The target is a bacterial acyltransferase.

Target sequence: MFINASHEIGPIEHRAGKGINAPIRIEDGCWIGANVTIMPGVTIAKGCIIGAGTLVTEDTEENGIYVGIPARLIRKL

Starting binder: SPFSLPINLAGYAEVELMFDGENITIEFKRYAENISPKELARIEKKRKEWEALAKKLPKSMDGFDAVAEAMLDFADELQ

Co-folded model of the target and the binder:
Amino acid sequence: MFINASHEIGPIEHRAGKGINAPIRIEDGCWIGANVTIMPGVTIAKGCIIGAGTLVTEDTEENGIYVGIPARLIRKL
Amino acid sequence: SPFSLPINLAGYAEVELMFDGENITIEFKRYAENISPKELARIEKKRKEWEALAKKLPKSMDGFDAVAEAMLDFADELQ
């Protein structure tokens, strides 16, 4: 599951009224589990494992294993 | 929705660690076709250890993370 938009004013701020559509990027070699939610503008760096059920709110580090709400880095491979 | 994490034991086995809000469970999905009896015994000893750990830890994401770390530590040892 991907979320490509949020409503903010200015570059990225929590204010009412405006949709901001920022692309999600998933780089090569990632394993993305079921029911993962990725916020707009986030890049999943190459070689990551994202556990099922995870909410990814920030860019990931390369080769990271992430799980949870919000995602936590468990280990770098 | 449950949380789950696939853990590869350095090519010897594929394991899934799951937490559904009540139980931390471990499922061995696959063993390598060419796994030796010695390596299989080593992994089965760890499976018992992890199952015991999962039973005694808090049924929470903290407990889930601790089991994941133990499994990943072993995967590192196998490399």

The structures and the effect of every swap described here come from computational prediction, and none has been measured.

The first round swaps S to F at position 4 of the binder and D to E at position 76. S4, in the first strand, makes a backbone-to-backbone hydrogen bond with target A52, while D76, in the second helix, forms a salt bridge with target R75. Predicted affinity falls sharply, and the variant cannot be placed reliably on the target. A bulky ring may keep the two backbones apart, though the swaps are not tested separately.

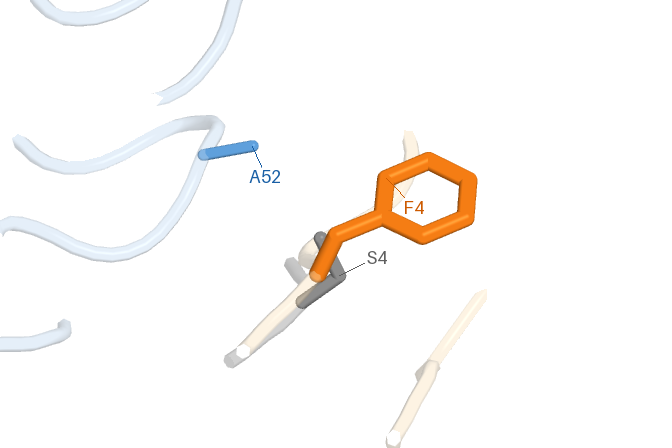
S to F at position 4 near target A52, with the old side chain gray, the new one orange and target residues blue. The close-ups each come from a single predicted structure, whose polar contacts are dashed; a bond that most other predictions lack is treated as absent in the text.

Again from the starting design, the next round tries S to N at position 4, the backbone partner of target A52, and M to H at position 61, which rests against target V67. The calculation strongly disfavors the pair and finds no dependable binding arrangement. Asparagine might disturb the strand's backbone geometry, or histidine might fit less easily than flexible methionine.

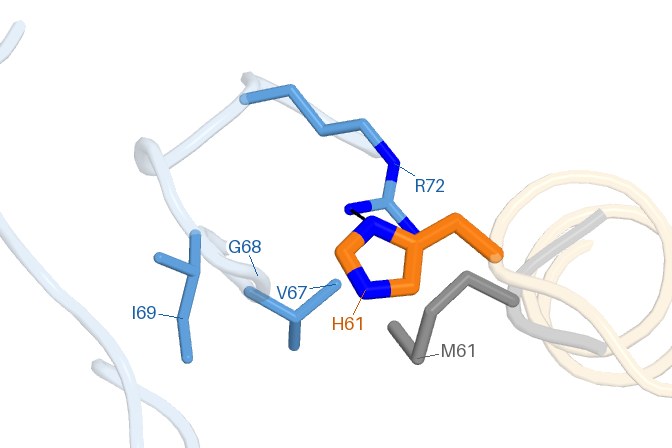
M to H at position 61, with target V67, G68, I69 and R72.

Round three combines F to H at position 3 with D to E at position 73. The F3 ring lies against target G53, V67, G68 and I69, and D73 pairs with target R75. The result is a much poorer predicted binder with an uncertain position. Glycines leave backbone exposed for a flat, nonpolar ring to cover, a job that the smaller, more polar histidine may do badly.

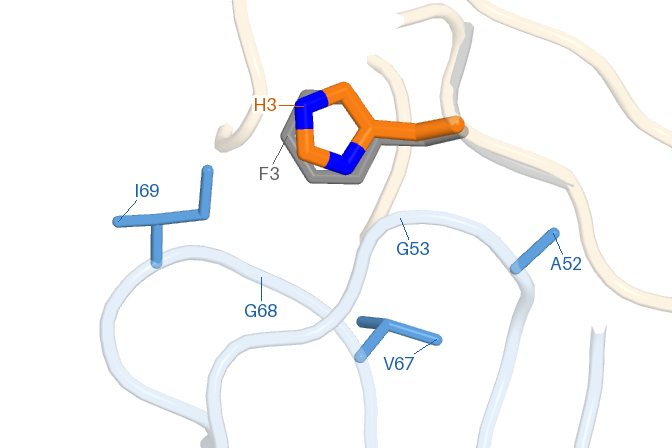
F to H at position 3, with target A52, G53, V67, G68 and I69.

Next come F to M at position 3, over that same patch, and L to R at position 5, where leucine touches target I65. Predicted binding diminishes greatly, leaving no trustworthy contacts to inspect. Losing the flat ring and bringing a charge onto a nonpolar surface are both plausible causes.

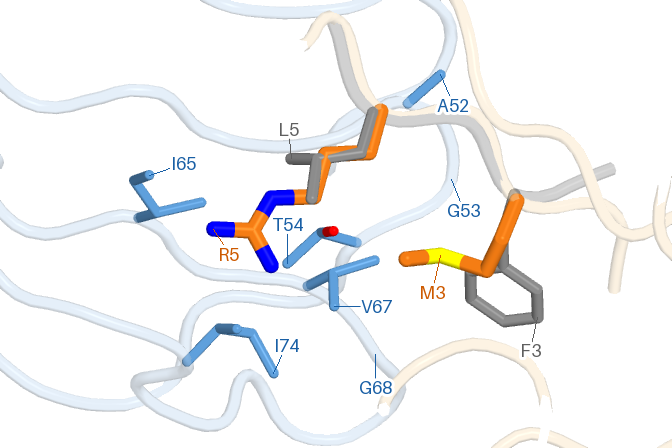
F to M at position 3 and L to R at position 5, overlaid on the earlier pose near target G53, I65 and V67.

Round five swaps D to E at both positions 62 and 65, in the second helix. D62 has no stable contact, while D65 forms a salt bridge with target R72 and leans on target I74. Predicted affinity rises, and this becomes the best design so far. Glutamate carries the same charge with one more carbon of reach, but the contacts stay the same and do not explain the gain.

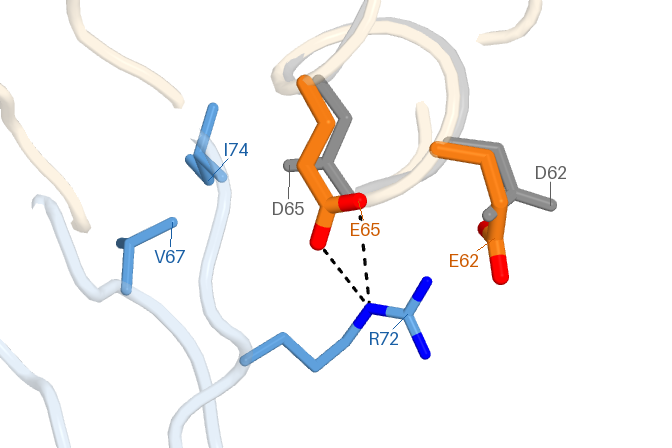
D to E at positions 62 and 65, with target V67, R72 and I74.

On that background, round six makes P to E at position 2 and E to I at position 65. P2 only grazes target A52 and G53, and E65 holds the salt bridge to target R72 while touching I74. The calculation favors the pair, and both are kept. E2 remains at the fringe. The binder's I65 now nestles against target V67, R72 and I74, its E62 takes over the salt bridge, and its M61 reaches target G68. This suggests a useful division of labor, with position 65 covering nonpolar surface and a neighbor supplying the charge, although E2 may also contribute.

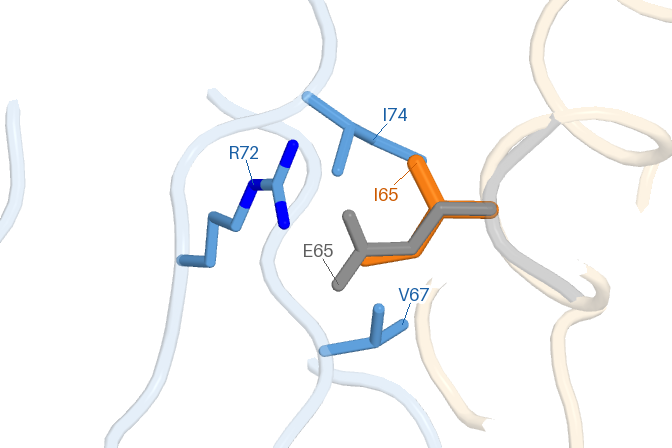
E to I at position 65, with the old binder overlaid on the new pose beside target V67, R72 and I74.

Three swaps follow together: F to L at position 64, I to W at position 65 and D to W at position 73. Binder F64 and I65 both touch target V67, the latter also meeting R72 and I74, and D73 pairs with target R75. Predicted affinity drops steeply, and no convincing complex forms. The tryptophans may crowd the helix face, and one removes a charge partner for R75.

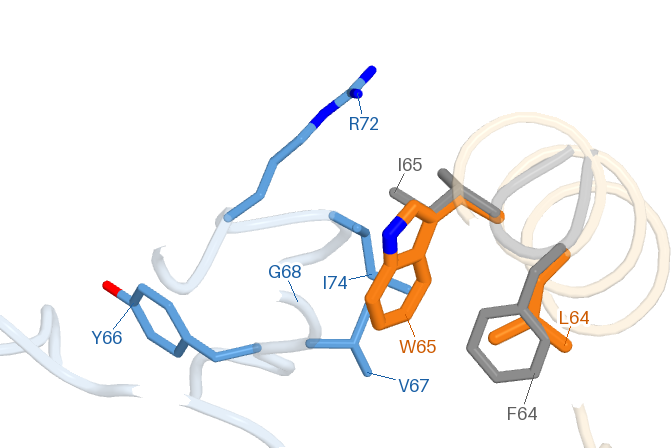
I to W at position 65 and F to L at position 64, overlaid on the earlier pose near target V67, R72 and I74.

Round eight tries F to Y at position 3 and E to F at position 14. In the best design so far, F3 covers target G53, G68 and I69, while E14, in the second strand, has no lasting contact. This variant is a poorer predicted binder, even though Y3 adds target V67 and F14 meets target W31. More contact need not help: burying tyrosine's hydroxyl or losing the glutamate may cost more than the new packing returns.

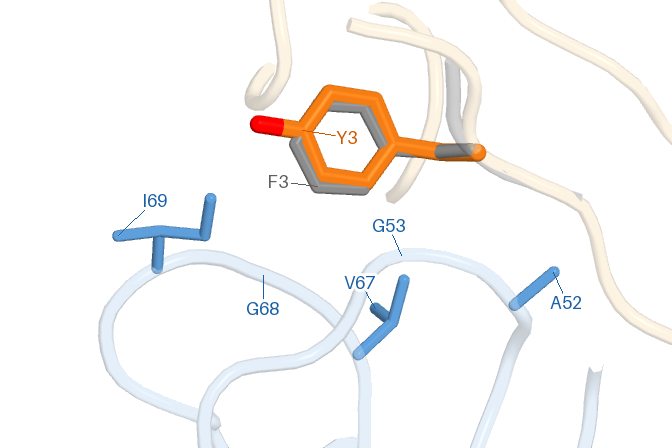
F to Y at position 3, with target A52, G53, V67, G68 and I69.

The ninth round pairs E to F at position 14, where glutamate lacks a steady partner, with L to W at position 5, where leucine now touches target I65 and V67. It is heavily disfavored by the calculation, and its placement is unreliable. Since the previous variant stayed docked with F14, suspicion falls on tryptophan being too large for position 5.

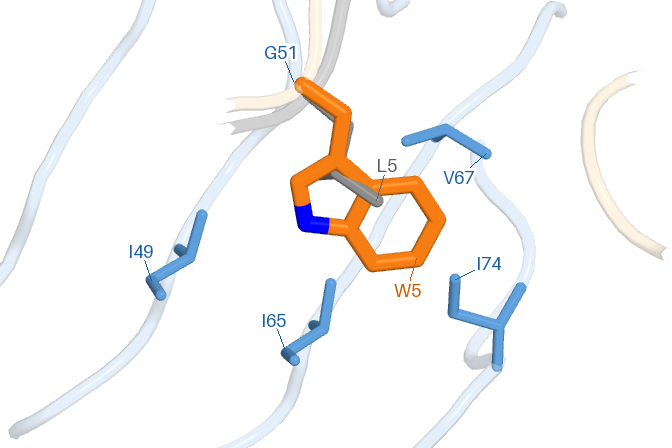
L to W at position 5, overlaid on the earlier pose near target I49, I65 and V67.

Round ten swaps E to D at position 14 and R to M at position 30, in the third strand. Neither original residue consistently touches the target. Predicted binding diminishes. The new residues make no stable contacts either, but binder M61 loses its hold on target G68. The contacts offer no direct explanation, and a subtle shift in the binder's fold is one possibility.

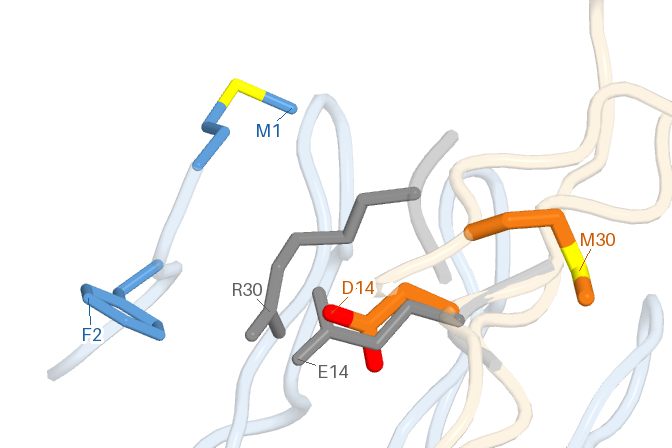
E to D at position 14 and R to M at position 30, with target M1 and F2.

The next variant carries F to Y at position 3, M to R at position 61 and L to F at position 72. On the target, F3 covers G53, G68 and I69, M61 touches V67 and G68, and L72 meets I65 and R75. It is a far poorer predicted binder. Y3 adds target V67, F72 adds target I74, and R61 hydrogen bonds to the backbone of target P70. However, R61 also presses against target R72, where the two positive charges probably repel. Elsewhere, binder P6 loses target I49, binder I65 loses target V67, and binder E69 loses a backbone hydrogen bond to target R75.

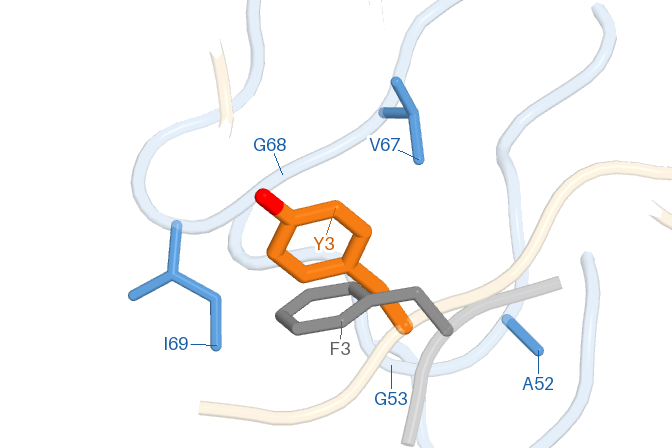
F to Y at position 3, shown against target G53, V67, G68 and I69.

Round twelve makes F to V at position 64, which sits against target V67, and D to W at position 76, a salt bridge partner of target R75. Predicted affinity plunges, with no well-defined complex. Valine may be too short to replace the ring and is less suited to a helix, while tryptophan cannot supply the lost charge.

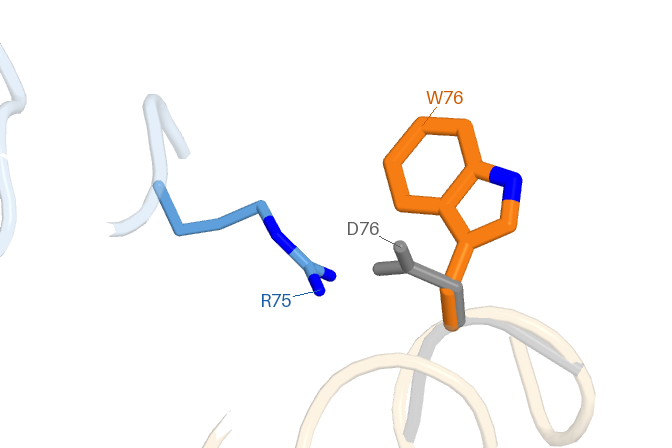
D to W at position 76, overlaid on the earlier pose beside target R75.

Then come L to V at position 5 and R to E at position 30. L5 contacts target I65 and V67, whereas R30 has no regular target partner. The calculation strongly disfavors this variant and cannot settle on its position. Valine may fall short of the nonpolar surface, or the charge reversal may unsettle the binder itself.

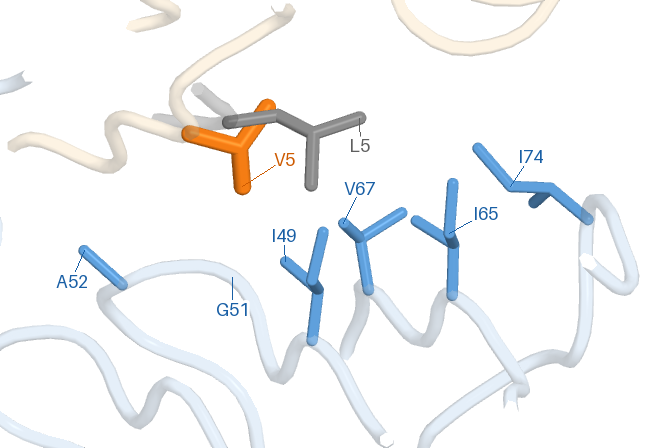
L to V at position 5, overlaid on the earlier pose near target I49, I65 and V67.

Round fourteen swaps E to K at position 14, which has no stable contact, and D to N at position 73, which pairs with target R75. Predicted binding is greatly diminished. K14 finds no steady partner, N73 keeps only a hydrogen bond to R75, and binder E69 loses its backbone hydrogen bond to that arginine. Asparagine resembles aspartate without the charge, so charge may matter here, though both swaps make the binder less negative.

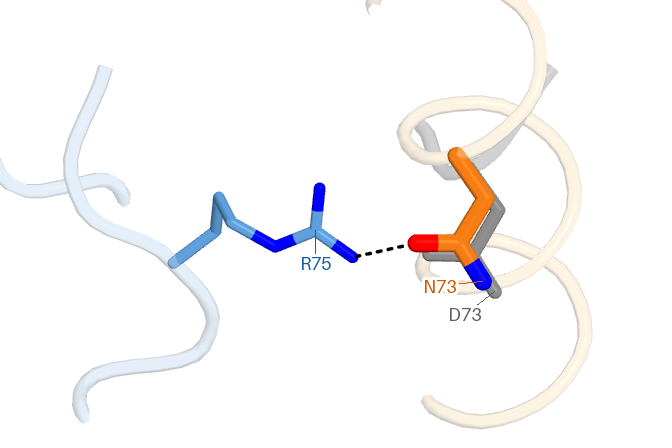
D to N at position 73, beside target R75.

The following round tries P to V at position 6 and F to Y at position 64. P6 tucks against target W31 and I49, and F64 against target V67. A much poorer predicted binder results, without a reliable docking. Proline's ring may both shape the strand and fit the tryptophan face, and tyrosine may put a hydroxyl in nonpolar surroundings.

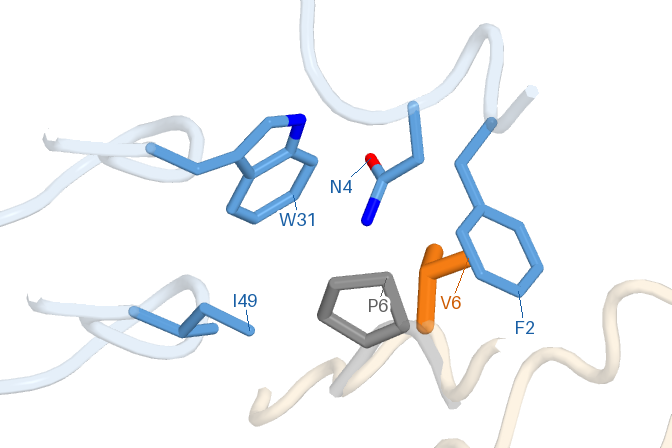
P to V at position 6, overlaid on the earlier pose near target W31 and I49.

Still working from the round six design, round sixteen makes V to I at position 15, M to Q at position 61 and D to E at position 76. V15, in the second strand, has no steady target contact, M61 touches target V67 and G68, and D76 pairs with target R75. The trio boosts predicted binding and is carried forward. Q61 gives up V67 but keeps G68 and hydrogen bonds to the backbone of target I69, without the positive charge arginine brought. E76 retains the salt bridge and also lies along R75, binder L72 gains target I74, and I15 makes no stable contact. Any of the three swaps could contribute. Because E76 is tolerated here, F4 looks the likelier cause of the first round's loss.

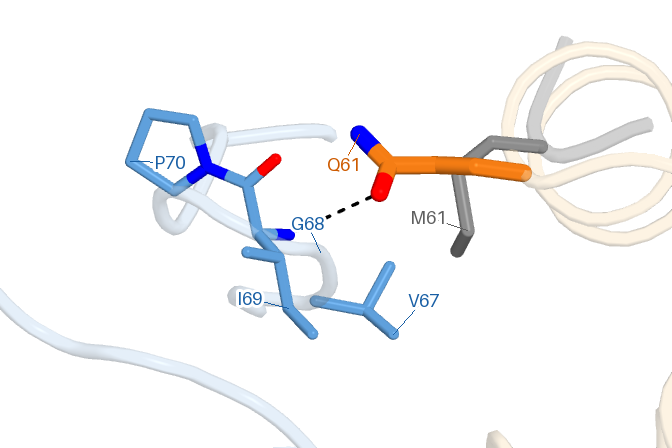
M to Q at position 61, with target V67, G68, I69 and P70.

Round seventeen swaps F to R at position 3 and E to M at position 69. F3 covers target G53, V67, G68 and I69, and E69 makes a backbone hydrogen bond to target R75. Predicted affinity falls a long way, and the binder docks differently. R3 now touches target W31 and hydrogen bonds to the backbone of target C30, while M69 rests on R75. The shift is consistent with F3 anchoring the original arrangement.

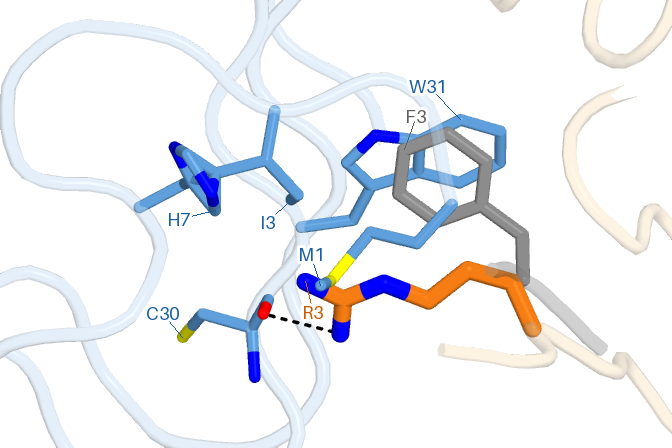
F to R at position 3, with the old binder overlaid on the new pose near target C30 and W31.

The best design overall comes from round sixteen and is a far better predicted binder than the start. It carries E2, I15, Q61, E62, I65 and E76.

Final binder: SEFSLPINLAGYAEIELMFDGENITIEFKRYAENISPKELARIEKKRKEWEALAKKLPKSQEGFIAVAEAMLDFAEELQ

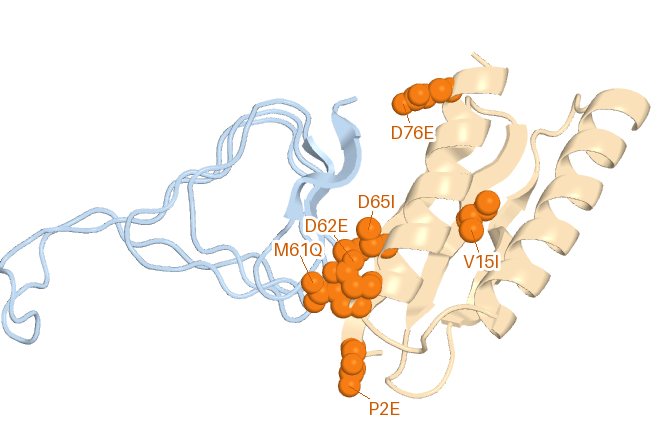
The final complex, with the target pale blue, the binder pale orange and side chains that differ from the start as orange spheres.

For this target, the predictions favor a first strand with closely fitted side chains: F3 over target G53 and V67 to I69, a small S4 whose backbone pairs with target A52, L5 against target I65, and P6 against target W31 and I49. On the second helix, they favor nonpolar F64, I65 and L72 across the surface formed by target I65, V67 and I74. Polar partners surround this patch, with neutral Q61 bonding to the backbone of target I69, acidic E62 pairing with target R72, and E69, D73 and E76 gathered around target R75.

Since the swaps come in groups, individual preferences remain inferences. With that caution, the predictions argue against replacing binder residues 3 to 6 or F64, adding bulky aromatics to the helix face, placing a positive charge beside target R72, or removing negative charge near target R75.